Researcher: The target is a response regulator from an unclassified Chloroflexota, possibly just one domain of it.

Target sequence: MRGGTRGAFRFSRAWHRRCIAACMRIALVIEDDAATRRVIAQTLLQDGYGVAESVLPEPIPFVPALDVVVTDVVTAPDVASVRAWARSIDERFDVPVVIVTGRPEILAAGAAALGVADLVAKPFEMADLVERVSVAVAAHKLAIPPNRWN

Starting minibinder: DEEISAEEFAKDVEEAFKNGKINAREALAIVFLILQELKKMAKEKLKPYIDKFEQKIEEISKNPDKLLDFLKEFIEFIKKLEEENQ

Modeller: All structures and binding outcomes here are computed, and none is measured.

Researcher: Would R25Y/M41I in the binder disrupt binding?

Modeller: No, predicted binding looks undisturbed. On the binder's second helix, Arg25 lies against target Ala65 and Trp149, while tyrosine keeps only Trp149. Met41 reaches target Phe9 and Phe11, and the shorter isoleucine only Phe9. Those losses seem tolerable, but without a gain the starting design remains the parent.

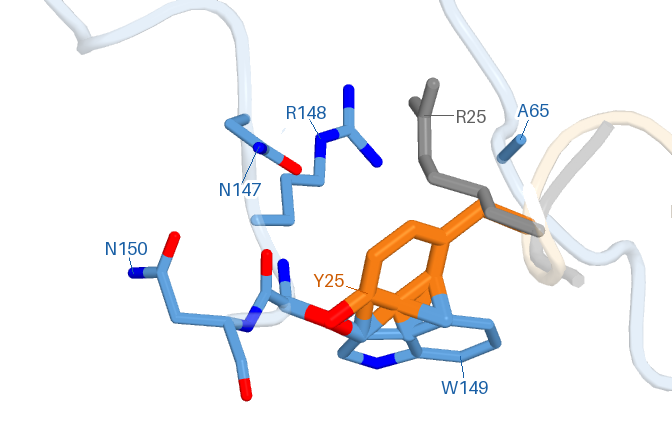
R25Y near target Ala65 and Trp149, with the old side chain gray, the new one orange and target residues blue. Each close-up shows one of several predicted models, with close polar atoms joined by dashes; only those that persist from model to model count as bonds in the text.

Researcher: Is binding lost with A16L/F32L?

Modeller: No, the prediction improves, and this becomes the parent. Leu16, in the first helix, touches target Ile20 as alanine did. Leu32, in the second, keeps target Val63 and Pro64 but gives up Ala52. Binder Phe9 gains target Ile20, and binder Ile30 shifts from target Cys19 to Cys23. The helices may settle differently, though this step cannot separate the mutations.

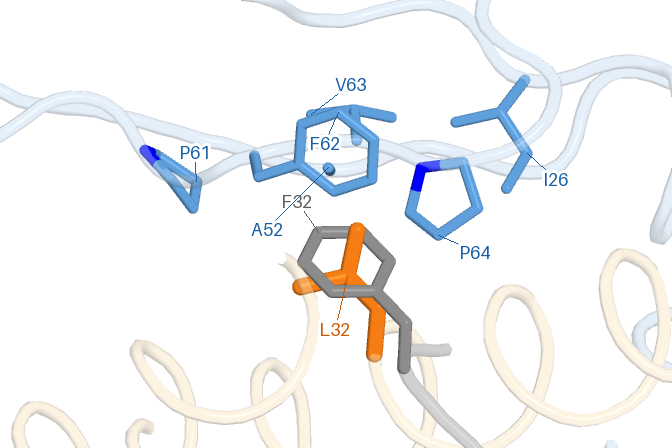
F32L with target Ala52, Val63, Pro64 and their neighbours.

Researcher: Is L38F/E58R bad news for binding?

Modeller: Yes, predicted binding suffers badly. Leu38, in the second helix, touches target Phe9 and Phe11, but the bulkier phenylalanine keeps only Phe9. Arg58, in the third, still meets target Phe62 but brings positive charge near target Arg92. Binder Lys39 also loses its salt bridge to the target's Glu58. Poor fit and repulsion could both contribute.

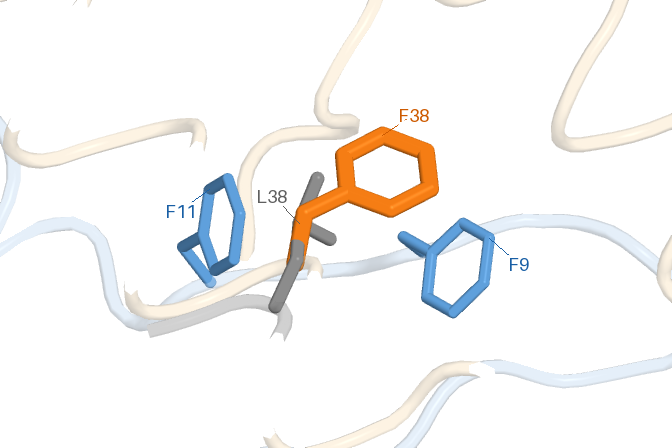
L38F beside target Phe9 and Phe11.

Researcher: Explain what S5T does to binding.

Modeller: It leaves predicted binding about unchanged. Ser5, on the binder's short strand, only grazes target Phe9 and Arg10. Threonine adds a methyl group and rests against target Ala8 and Arg10. That contact apparently adds little by itself, and the parent keeps serine.

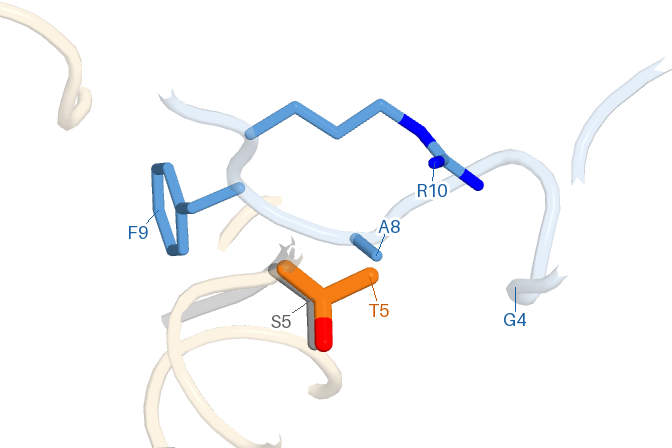
S5T near target Ala8, Phe9 and Arg10.

Researcher: Would K40D/E82F disrupt binding?

Modeller: Yes, binding is predicted to weaken. Lys40, in the second helix, forms a salt bridge with target Glu53, whereas the short, acidic aspartate finds no steady partner. In the fourth helix, Phe82 lies along target Gly7, Ala8 and Phe9 but lacks glutamate's hydrogen bond to the Phe9 backbone. Each mutation removes a polar interaction, so either could be responsible.

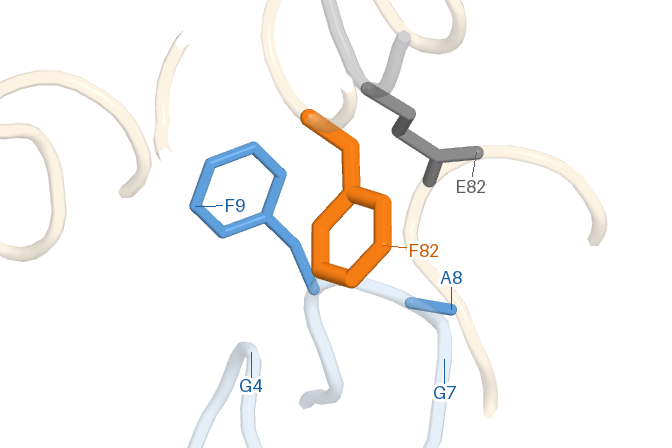
E82F beside target Gly7, Ala8 and Phe9.

Researcher: Is binding lost with E3W/I30A?

Modeller: Yes, modelled binding declines. On the strand, Trp3 spreads over target Arg10, Phe11 and Ser12 and makes a backbone hydrogen bond to Arg13, but gives up glutamate's salt bridge to Arg10. In the second helix, Ile30 fits against target Ile20 and Cys23, while alanine merely brushes Cys19. The tryptophan apparently cannot make up for what is removed.

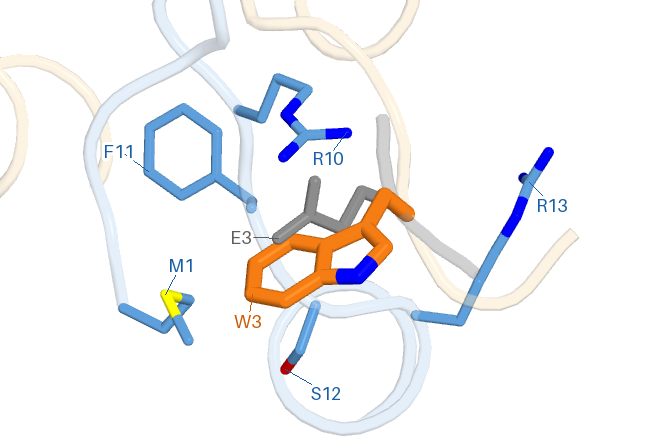
E3W alongside target Arg10, Phe11, Ser12 and Arg13.

Researcher: Is F9H/A29E bad news for binding?

Modeller: Yes, the prediction is far worse, with no reliable placement of the binder. Its Phe9, in the first helix, normally nestles among target Phe11, Trp15, His16, Cys19 and Ile20. Its Ala29, in the second, sits against target Cys23, Ile26 and Pro64. Both sites are largely nonpolar and probably unsuited to polar or charged groups, but the new contacts cannot be read.

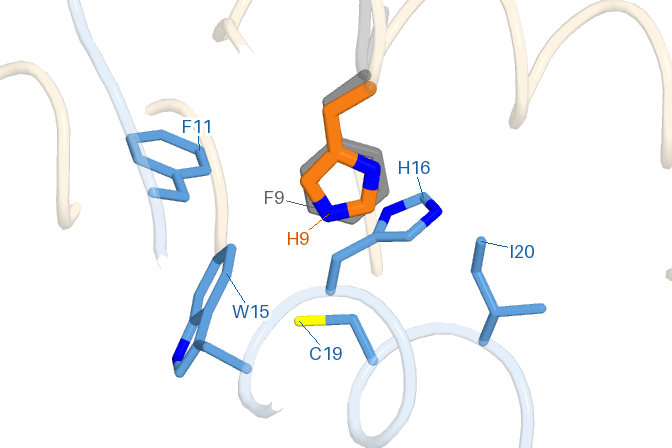
F9H with target Phe11, Trp15, His16, Cys19 and Ile20.

Researcher: Explain what F9W/L32Y does to binding.

Modeller: It impairs predicted binding. Binder Trp9 keeps most of phenylalanine's partners but loses target Ile20, as does binder Ile30. Tyr32 adds target Ala52 to Val63 and Pro64. New salt bridges, from binder Asp1 to target Arg13 and binder Arg25 to target Asp67, do not rescue it. The larger rings may prevent the helices from seating closely.

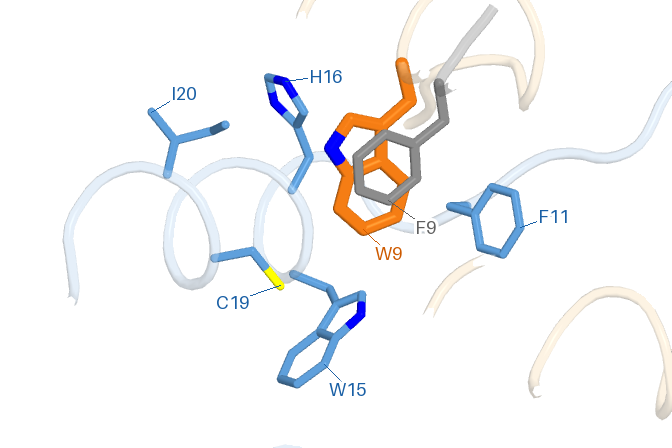
F9W among target Phe11, Trp15, His16, Cys19 and Ile20.

Researcher: Would S5T/R25M disrupt binding?

Modeller: No, it enhances predicted binding, and both mutations enter the parent. Thr5 again meets target Ala8 and Arg10. Met25 leaves arginine's partners, target Ala65 and Trp149, for Pro64, whose nonpolar ring suits a flexible, uncharged chain. Since S5T alone was neutral, methionine probably supplies the gain, although the two might cooperate.

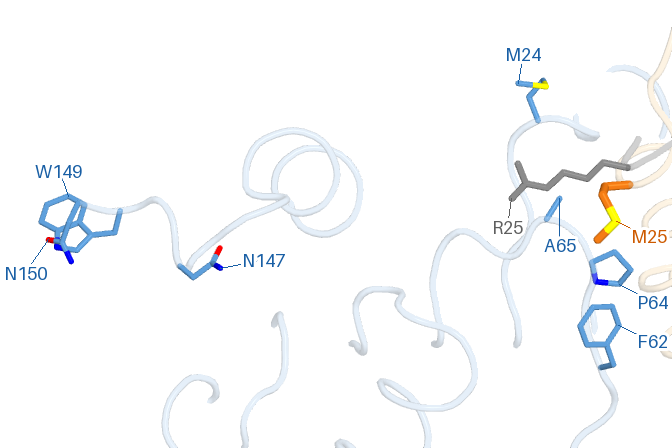
R25M near target Phe62, Pro64, Ala65 and Trp149.

Researcher: Is binding lost with E3Y/I34V?

Modeller: No, it's preserved in the prediction, and the parent stays. Tyr3 retains glutamate's contact with target Arg10 and backbone hydrogen bond to Arg13, adding Phe11 and Ser12. Val34, in the second helix, keeps target Phe11 and adds Trp15, while binder Thr5 slips off Arg10. The extra contacts bring no net benefit.

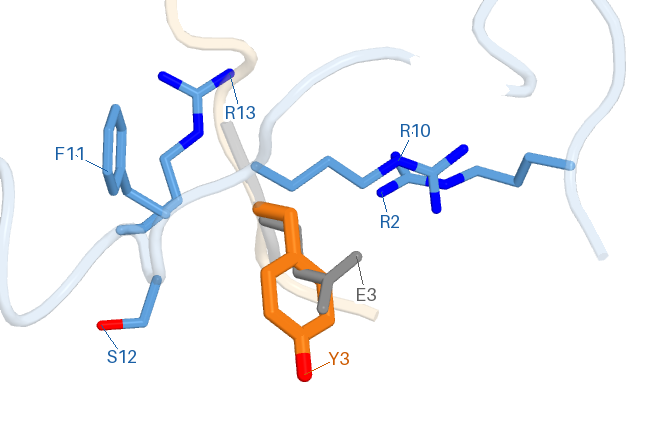
E3Y alongside target Arg10, Phe11, Ser12 and Arg13.

Researcher: Is L16A bad news for binding?

Modeller: No, the prediction is neutral, so Leu16 stays. Alanine still touches target Ile20, and binder Lys21 now does too. Because this reversal costs so little, F32L is the likelier source of the earlier gain from A16L/F32L, though the parent has changed since then.

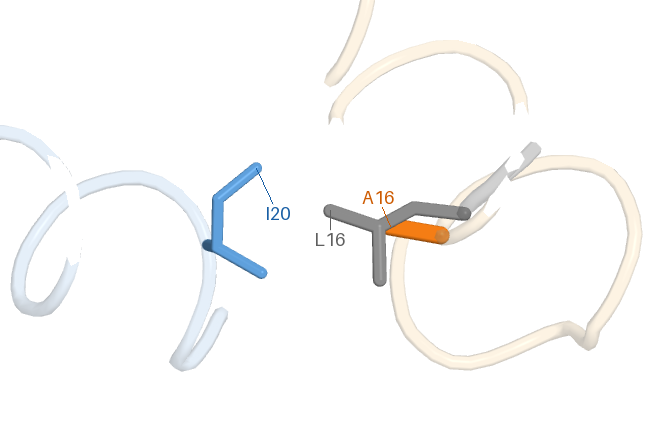
L16A beside target Ile20.

Researcher: Explain what A6G/L38I does to binding.

Modeller: It weakens predicted binding. Ala6, at the start of the first helix, hydrogen-bonds backbone to backbone with target Phe9 and tucks its methyl against target Phe9 and Phe11. Glycine keeps only the hydrogen bond. Ile38 retains both rings, but binder Ile34 loses Phe11. Thinner packing may be the cause, and both new residues also favor helices less.

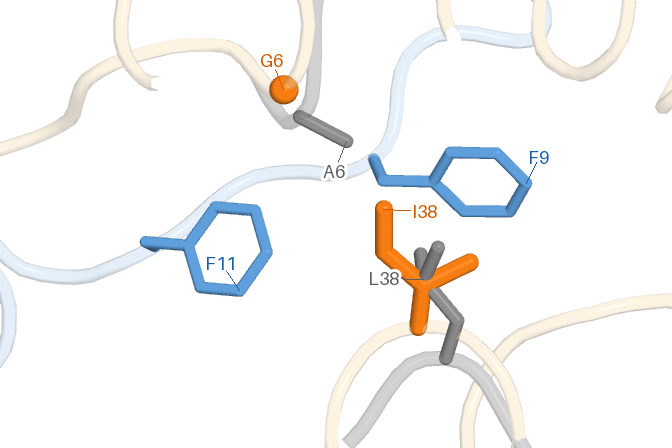
A6G/L38I beside target Phe9 and Phe11.

Researcher: Would A6V/E58V disrupt binding?

Modeller: Yes, the model has binding weakening. Val6 keeps alanine's backbone bond and its contacts with target Phe9 and Phe11, and binder Val58 touches target Phe62 as glutamate did. The contacts don't explain the decline. Valine branches close to the backbone, which might sit awkwardly in either helix.

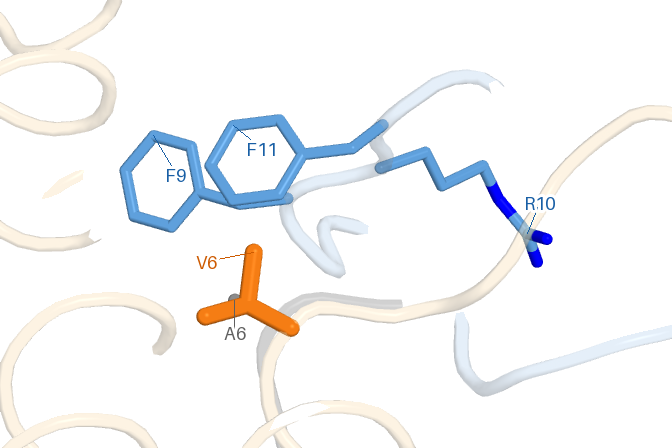
A6V near target Phe9, Arg10 and Phe11.

Researcher: Is binding lost with L28F?

Modeller: Yes, predicted binding falls. Both side chains, in the second helix, touch target Pro64, but their neighbours rearrange. Binder Ala29 trades target Ile26 for Cys23, binder Leu33 trades target Val51 for Ile26, and binder Gln36 stops resting on target Glu53. I infer that the ring nudges the helix into a poorer fit.

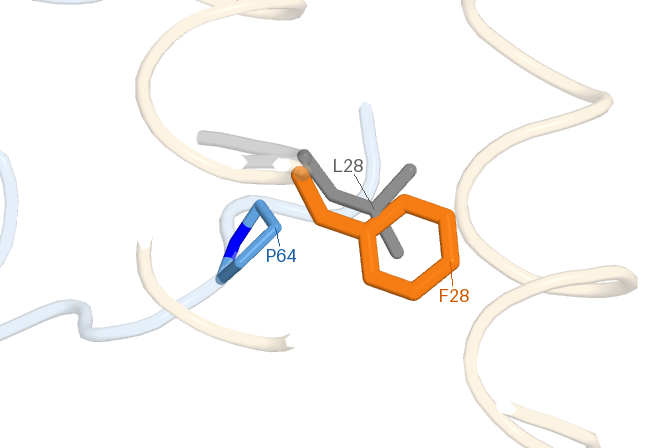
L28F beside target Pro64.

Researcher: Is E3M/Q36H bad news for binding?

Modeller: Yes, binding is expected to suffer. Met3 makes the same contacts as the tolerated tyrosine, along target Arg10 to Arg13. Gln36, in the second helix, touches target Ala52 and Glu53 and hydrogen-bonds to the Glu53 backbone, whereas histidine keeps only Ala52. That missing bond is the stronger suspect, though neither mutation is isolated.

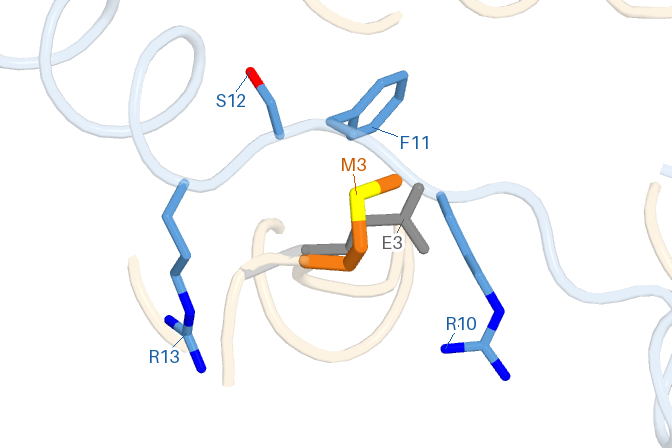
E3M alongside target Arg10, Phe11, Ser12 and Arg13.

Researcher: Explain what E54I does to binding.

Modeller: It enhances predicted binding and joins the parent. Position 54, in the third helix, only skims target Pro61 with either side chain, and elsewhere binder Ala29 gains target Cys23. Direct contacts offer little explanation. Removing a negative charge near a target loop that carries Glu58 might help, but that is conjecture.

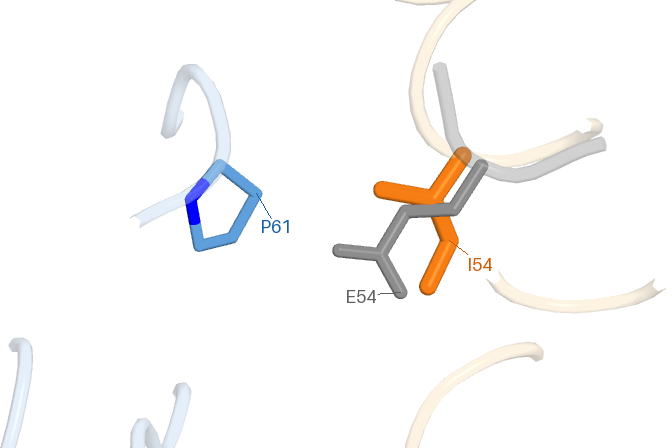
E54I near target Pro61.

Researcher: Would I30A/I57L disrupt binding?

Modeller: Yes, predicted binding drops sharply. Ala30 loses isoleucine's hold on target Ile20 and Cys23. In the third helix, Ile57 fits against target Phe62 and Pro64, but leucine scarcely reaches Phe62. Binder Leu33 also loses target Trp15. Both designs with I30A fare worse, suggesting that position needs bulk, although it never changes alone.

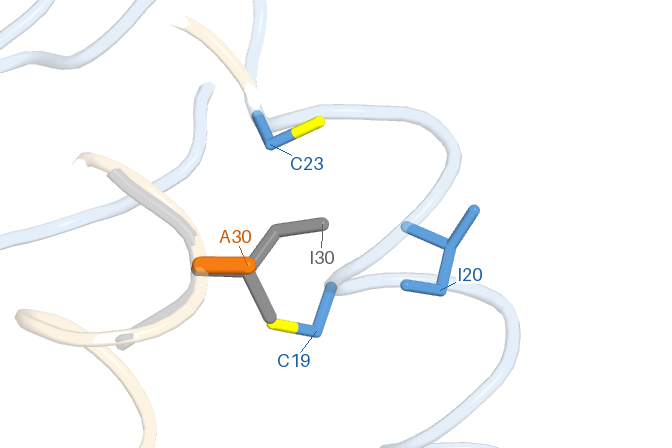
I30A with target Cys19, Ile20 and Cys23.

Researcher: Is binding lost with E3F/L28V?

Modeller: Yes, the predicted decline is large. Phe3 touches only target Arg10, like glutamate in this parent. Val28 still meets target Pro64, but binder Met25 loses target Phe62 and binder Ala29 loses target Ile26. Given the L28F result, I suspect position 28 needs leucine's shape, though Phe3 may share the blame.

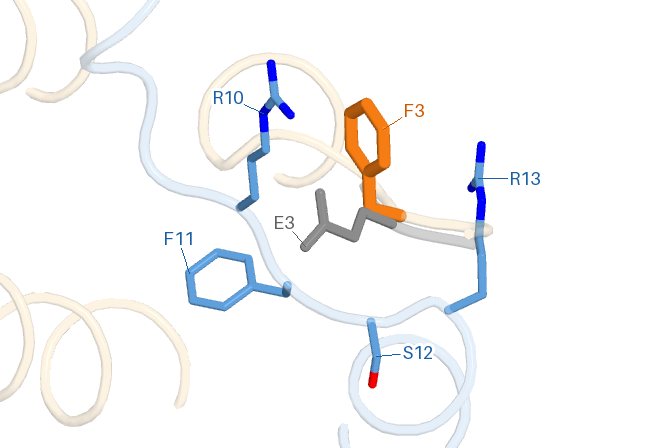
E3F alongside target Arg10, Phe11, Ser12 and Arg13.

Researcher: Which design is best overall?

Modeller: The one carrying S5T/A16L/R25M/F32L/E54I. Its predicted binding is far better than the starting design's, and its interface is modelled with confidence.

Final sequence: DEEITAEEFAKDVEELFKNGKINAMEALAIVLLILQELKKMAKEKLKPYIDKFIQKIEEISKNPDKLLDFLKEFIEFIKKLEEENQ

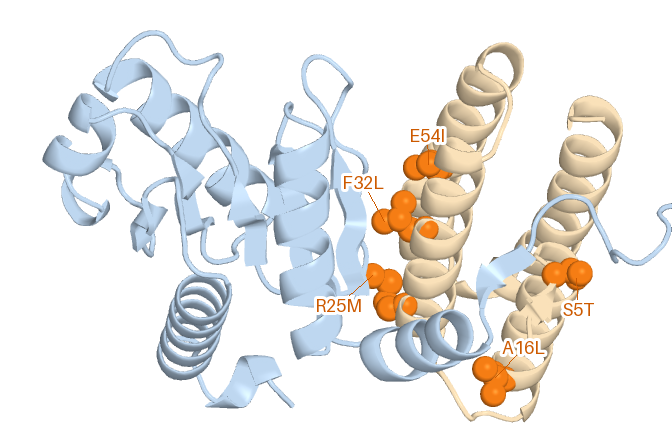
The final complex, with the target pale blue, the binder pale orange and the changed side chains as orange spheres.

Researcher: What does this target want from a binder?

Modeller: The predictions favor a close nonpolar fit, edged by backbone pairing from binder Glu2, Ile4 and Ala6 to target Arg13, Phe11 and Phe9. Around the target's Phe9 and Phe11, they favor the binder's small Ala6 and its Leu38. Along the target helix from Trp15 to Cys23, they favor binder Phe9, a small Ala29 and a bulky Ile30. The target's Phe62 to Pro64 loop suits aliphatic or flexible nonpolar chains: Met25, Leu28, Leu32 and Ile57. Isoleucine is also preferred to glutamate at nearby binder position 54.

Among polar contacts, they favor keeping binder Gln36 and Lys40 at target Glu53, Lys39 at target Glu58, and Glu82 by the target's Phe9 loop. Designs fare worse with polar groups in the nonpolar sites, larger rings at binder positions 9, 28, 32 or 38, or positive charge near target Arg92. Most of those warnings come from paired mutations, so they are less certain for any single position.